Designing a minibinder against a Motiliproteus DUF3299 protein

An isoleucine on a short helix marks this site on the DUF3299 domain-containing protein from Motiliproteus, among loops bearing aromatic and aliphatic side chains. The binder is a helical miniprotein of 92 residues. All structures and outcomes here are computed, by comparing predicted interfaces, and none is measured.

Target: MKVSSGLAKCLITAGVLLSTLLPSLSYAVDEVRALDWNDLMPAGFSDEALFADYDVSSFDDGDPEGQRRYEEFQEILQSAPVIESLDGQLISLPGFALPLEGDYEATSLFLLVPYFGACIHVPPPPSNQIVLVRADPGVKIETLFAPVKVSGRIRIESTDTGIAHAGYTMDLTNIETIEDF

Starting binder: SEERRRALELLEELAEEIEELIEREDLSVKEIVRRAKRLVEKVLEEVEDEEAREFLEYMLESLSKSRNRPAIERIYRRLESFVRWFAGKVAQ

Computed backbone of the complex, before any changes:
Amino acid sequence: MKVSSGLAKCLITAGVLLSTLLPSLSYAVDEVRALDWNDLMPAGFSDEALFADYDVSSFDDGDPEGQRRYEEFQEILQSAPVIESLDGQLISLPGFALPLEGDYEATSLFLLVPYFGACIHVPPPPSNQIVLVRADPGVKIETLFAPVKVSGRIRIESTDTGIAHAGYTMDLTNIETIEDF
Amino acid sequence: SEERRRALELLEELAEEIEELIEREDLSVKEIVRRAKRLVEKVLEEVEDEEAREFLEYMLESLSKSRNRPAIERIYRRLESFVRWFAGKVAQ
Repeated sequence: MKVSSGLAKCLITAGVLLSTLLPSLSYAVDEVRALDWNDLMPAGFSDEALFADYDVSSFDDGDPEGQRRYEEFQEILQSAPVIESLDGQLISLPGFALPLEGDYEATSLFLLVPYFGACIHVPPPPSNQIVLVRADPGVKIETLFAPVKVSGRIRIESTDTGIAHAGYTMDLTNIETIEDF
Repeated sequence: SEERRRALELLEELAEEIEELIEREDLSVKEIVRRAKRLVEKVLEEVEDEEAREFLEYMLESLSKSRNRPAIERIYRRLESFVRWFAGKVAQ
């Protein structure tokens, strides 16, 4: 019965290797993923291509056909595809904060957008390039379009804010001012 | 600063005028938008504060695309929220 002892050693060795891998996986789940705005945009969607063919001058209020084309384009922006696997992840994202609700000292709701002045000019960014951030407790946003890095749990949730559609929301856990944007 | 305080006064007055305008059940959406845009444009002629001007330009663009009363009411609520935020900044 000398053959069975070699098999027992292999099983013990395999068991030890398996247990040493489990702690590493558990540790990695707690980390904040640093993202940028391209990480929120699925492959096959290009906002650059979308805007390259867009003629803003054709959207005059006095032209019914121009108005219809604007509405069609706006629907495309509002329904921009999202990255489904991001739902519930803890991320950080740099951007510009546009306050929506609360007061100066305690802003409870703001948009995070990819560039200064997003939504000043028509059209707004696509919905996959806008995050609606909920802050509880509220945070101080010192300027319109303050440059910040937000961290928090991102959700796939489409929201009409009146100015633009956000394809993502975030429950804020941290916010930092950025000087070099 | 005196510019921010003046801007706040104009924004508060604008918010009251827009609220009264959207309550006019005798007006069409198109006519409400037209009058609301004129009110915003008048404030833009007097306001020098850069942040207030940027928000008012947002309002004009949003009003131009409004086709129902709920859309106009959302723009009004954003104006209220902006005025509250701006008032806090002026108090500094």

At the outset, binder helix 3 lays Tyr58 against that isoleucine, target Ile120, while helix 4 rests Trp85 among target Pro99, Tyr104, Thr143 and Leu144. Each mutant is built on the best binder so far, the working design, and compared with it.

1. R78N, K89Y and Q92W together score below the starting binder. Its Arg78 lay against target Ile163, while Lys89 and Gln92 met target Tyr104. The mutant cannot be placed reliably, so the responsible substitution is unknown.

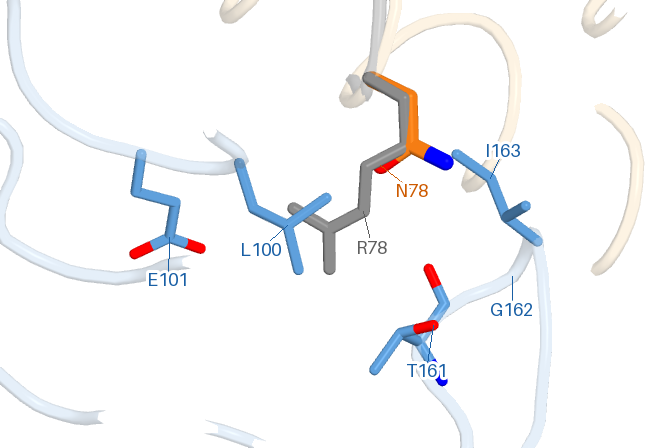
R78N, overlaid on the earlier pose near target Leu100 and Ile163, with the old side chain gray, the new one orange and target residues blue. Dashes in these pictures mark polar contacts in a single prediction; the text follows the consensus of the predictions, so the two can differ.

2. S81R with R84H is predicted to be harmful. Both helix 4 residues only grazed the target, at Leu100 and Gly102 respectively. Arginine might crowd position 81, but the model is too uncertain to tell.

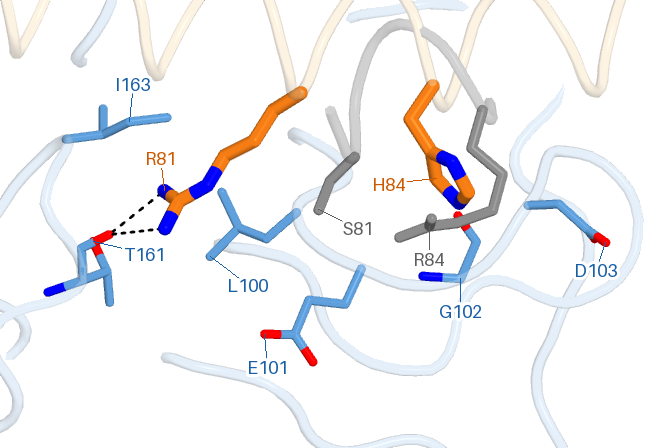
S81R and R84H near target Leu100, Gly102 and Ile163.

3. The K65P, W85Y mutant is predicted to bind more weakly, with no dependable pose. It replaces the lysine lying on target Val122 and the tryptophan beside target Tyr104. Proline could disrupt helix 3, though the substitutions cannot be separated.

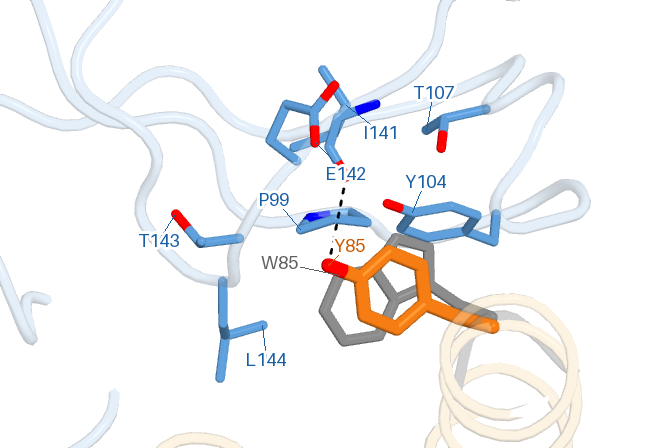
W85Y among target Pro99, Tyr104, Thr143 and Leu144.

4. F55V and R78V score far above the starting binder and give the new working design. On helix 4, Val78 keeps the arginine's contact with target Ile163 and adds Ile120. On helix 3, Val55 brushes target Ile120 and Leu144, where phenylalanine brushed only Leu144. Compact nonpolar side chains plausibly let both helices settle onto this hydrophobic surface, but the credit is shared.

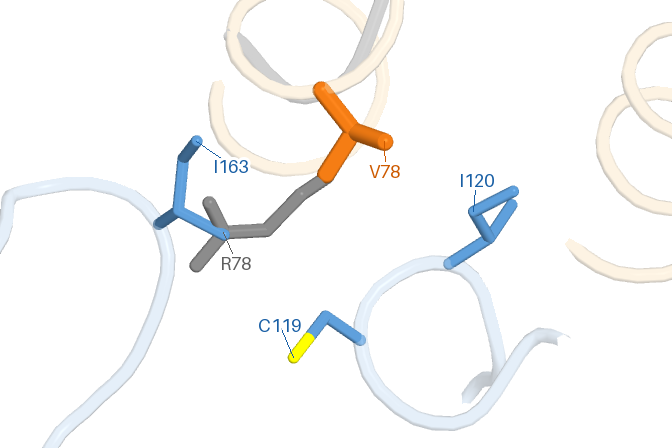
R78V in superposed models, beside target Cys119, Ile120 and Ile163.

5. S81I alone is predicted to bind much more tightly and is carried forward. The binder's serine had formed a hydrogen bond to the backbone of target Pro99; isoleucine gives that up and leans on target Ile163. Covering this nonpolar side chain appears to be worth more than the polar bond.

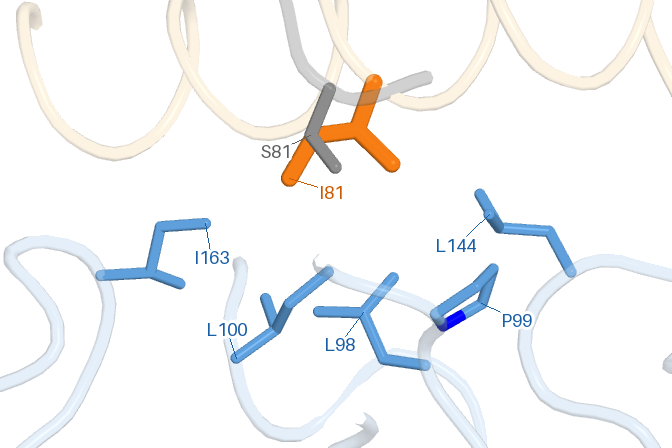
S81I near target Pro99, Leu100 and Ile163.

6. N68L with W85T scores level with the working design and is not kept. Leu68, in a binder loop, meets target Tyr70 as asparagine did. Thr85 loses the tryptophan's packing on target Pro99 and Tyr104 and its bond to the Ile141 backbone, so the large ring may matter less than its contacts suggest.

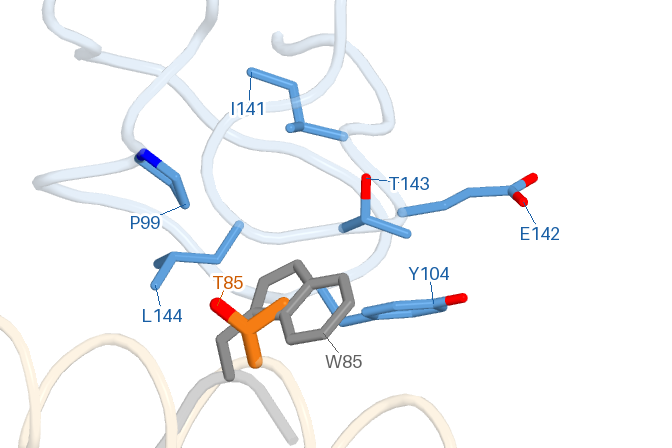
W85T beside target Pro99, Tyr104 and Ile141.

7. V29L, S62N and P70D are predicted to be helpful, and all enter the working design. On helix 3, Ser62 bonded to the backbone of target Ile120; the longer Asn62 sits against Ile120 and His121 and bonds to the Val122 backbone. Binder Asp70 skims target Gln74 and Gln78, while position 29 still has no lasting contact. The asparagine's closer fit is a likely contributor, though it is not tested alone.

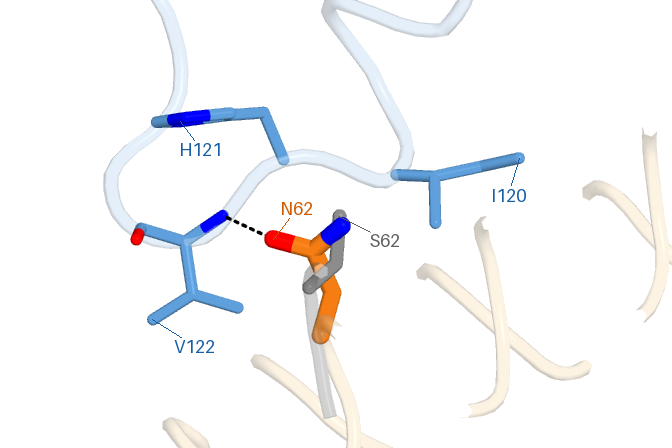
S62N alongside target Ile120, His121 and Val122.

8. K65A, R74E and R84S score far below the working design, leaving the pose unresolved. Binder Arg74 had hydrogen-bonded to the backbone of target Cys119 and His121 and lain against Pro124 and Ile163. Glutamate cannot donate those bonds, which may explain the loss, although the contact of binder Lys65 with target Val122 is also at stake.

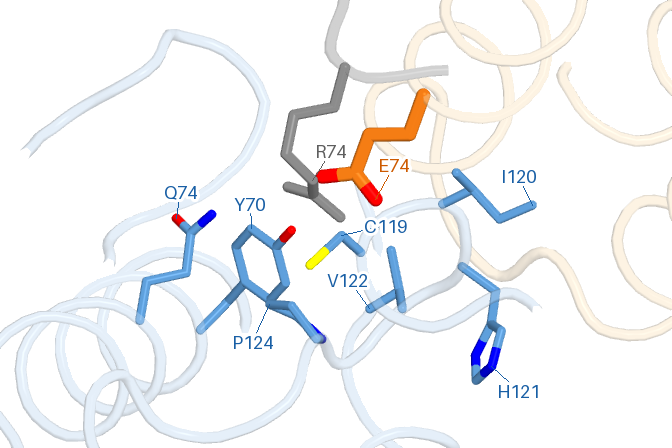
R74E near target Cys119, His121 and Pro124.

9. L29A with Y58L is predicted to be harmless, and the working design stands. Binder Leu58 retains the tyrosine's contacts with target Gly117 and Ile120, trading His121 for Phe116, while Ala29 just reaches target Asp61. An aromatic ring seems optional at 58.

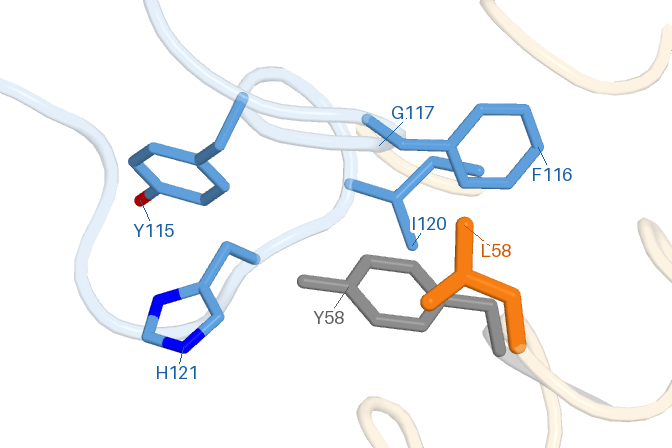
Y58L beside target Phe116, Gly117, Ile120 and His121.

10. With R4Q, L29A and A71Q, the binder is predicted to bind more tightly, and this becomes the working design. At the start of helix 4, Ala71 scarcely reached target Val122, whereas glutamine is long enough to rest on target Tyr70. Ala29 grazes target Asp61, and binder Lys30 gains a salt bridge to target Asp60. Position 4 stays clear of the interface. The added packing may help, but no substitution is isolated.

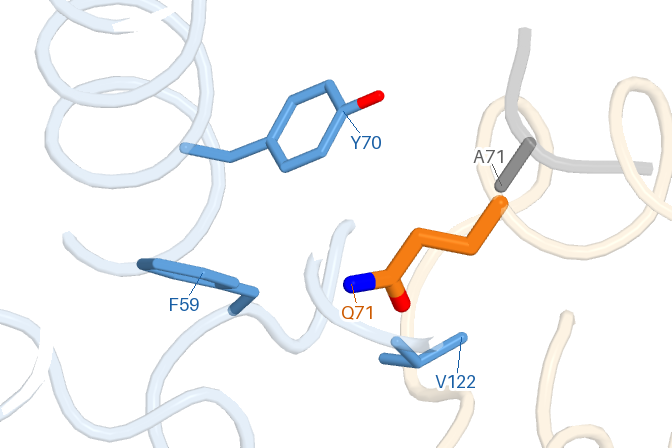
A71Q near target Phe59, Tyr70 and Val122.

11. R69E, Q71M and W85S score about the same as the working design and are set aside. Binder Met71 extends the glutamine's contact with target Tyr70 to Val56, Phe59 and Val122, while Ser85 sheds most of the tryptophan's packing. These effects could offset each other. Binder position 69 bonds to target Asp61 through its backbone, so that bond survives the charge reversal.

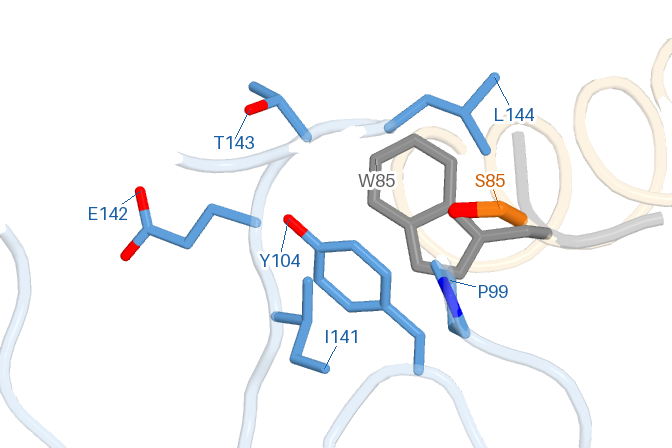
W85S beside target Pro99, Tyr104, Glu142 and Thr143.

12. N68V is predicted to be harmless, but is not adopted. The binder's asparagine formed hydrogen bonds to target Gln67 and the Phe59 backbone; valine simply nestles against target Phe59, Asp60, Asp61 and Tyr70. This loop position apparently accepts either chemistry.

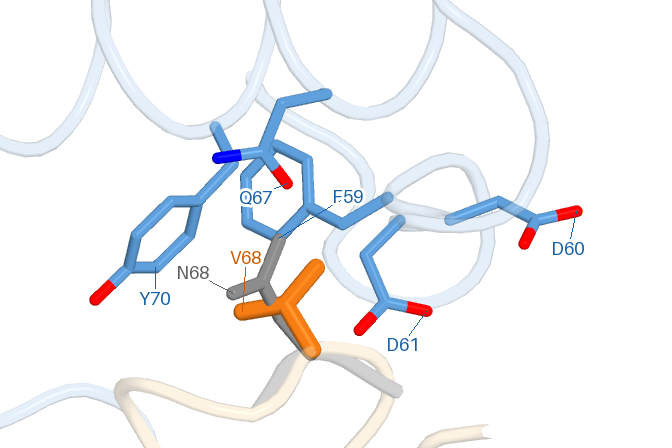
N68V among target Phe59, Asp60, Asp61, Gln67 and Tyr70.

13. E41R leaves predicted binding essentially unchanged and is dropped. Neither side chain at this helix 2 position holds a contact with the target. The salt bridge from binder Lys30 to target Asp60 disappears without penalty, suggesting that it contributes little.

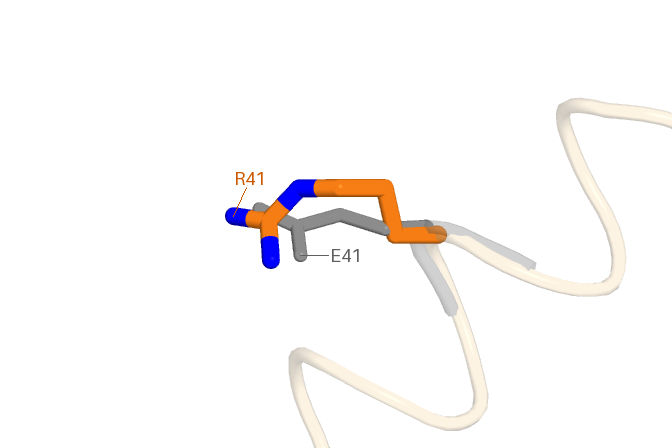
E41R, with no target residue close enough to draw.

14. A29N with Y58H scores on a par with the working design, which stays. Binder Asn29 turns a glancing contact with target Asp61 into a hydrogen bond. His58 keeps target Phe116 but loses Gly117, Ile120 and His121. Either the changes compensate or neither matters much.

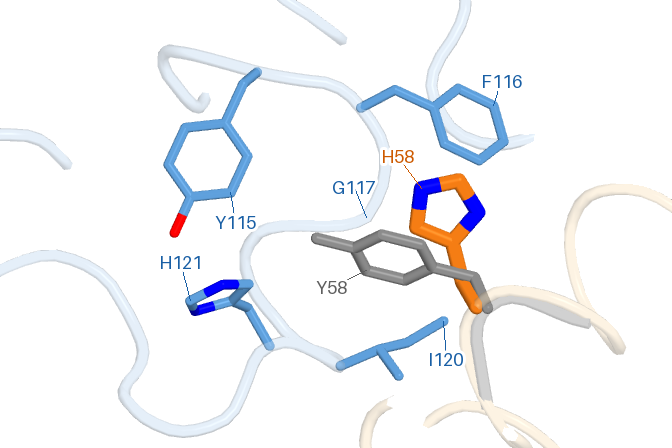
Y58H near target Phe116, Ile120 and His121.

15. R74Y, F82Y and Q92D are predicted to be very harmful. Binder Tyr74 still meets target Ile163 and bonds to target Gln78, but the arginine's backbone bonds to Cys119 and His121 are gone. Binder Tyr82 stays on target Leu144, while Asp92 brings a negative charge near target Glu105, which could repel it. Both mutants lacking Arg74 fare much worse, pointing to that residue without proving its role.

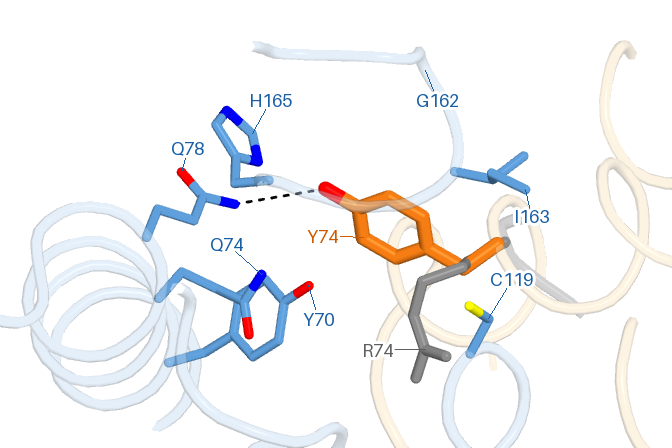
R74Y near target Gln78, Cys119, Gly162 and Ile163.

16. E54D with D70E makes no appreciable difference to predicted binding and is not retained. The shorter Asp54 on helix 3 largely withdraws from target Phe116, while the longer binder Glu70 adds a hydrogen bond to target Tyr70. Both positions seem tolerant of either acid.

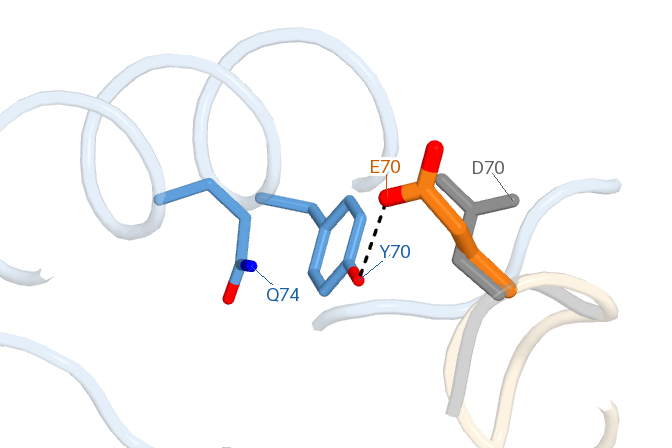
D70E beside target Tyr70 and Gln74.

The best design overall is mutant 10, which carries R4Q, V29A, F55V, S62N, P70D, A71Q, R78V and S81I relative to the start. It scores far above the starting binder, and its interface is modelled with confidence.

Final binder: SEEQRRALELLEELAEEIEELIEREDLSAKEIVRRAKRLVEKVLEEVEDEEAREVLEYMLENLSKSRNRDQIERIYRVLEIFVRWFAGKVAQ

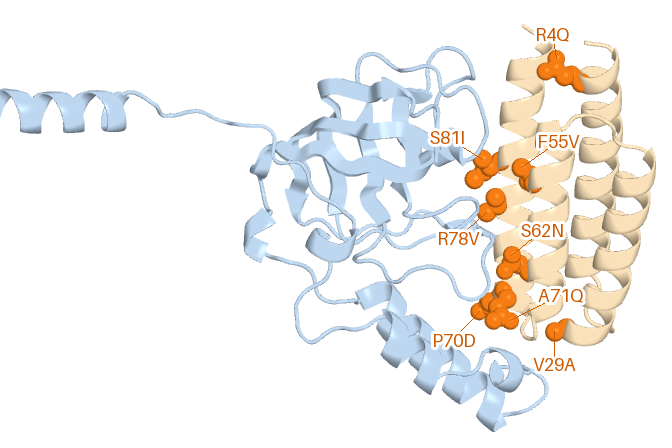
The final complex, with the target pale blue, the binder pale orange and side chains that differ from the start as orange spheres.

The predictions favor covering target Ile120, Leu144 and Ile163 with aliphatic side chains from helices 3 and 4. Binder Ile81 has the clearest support, followed by the Val55 and Val78 pair. Alongside them, the models favor hydrogen bonds to the target backbone from Cys119 to Val122, supplied by binder Arg74 and Asn62, and a side chain at binder position 71 long enough to reach target Tyr70.

Binder positions 29, 41, 54, 58, 68 and 85 appear more forgiving, and extra contacts at the rim do not reliably improve predicted binding. The changes to avoid, on evidence from combined substitutions only, are replacing binder Arg74 or Lys65, putting polar or charged residues at 78 or 81, and placing an acid at 92 beside target Glu105.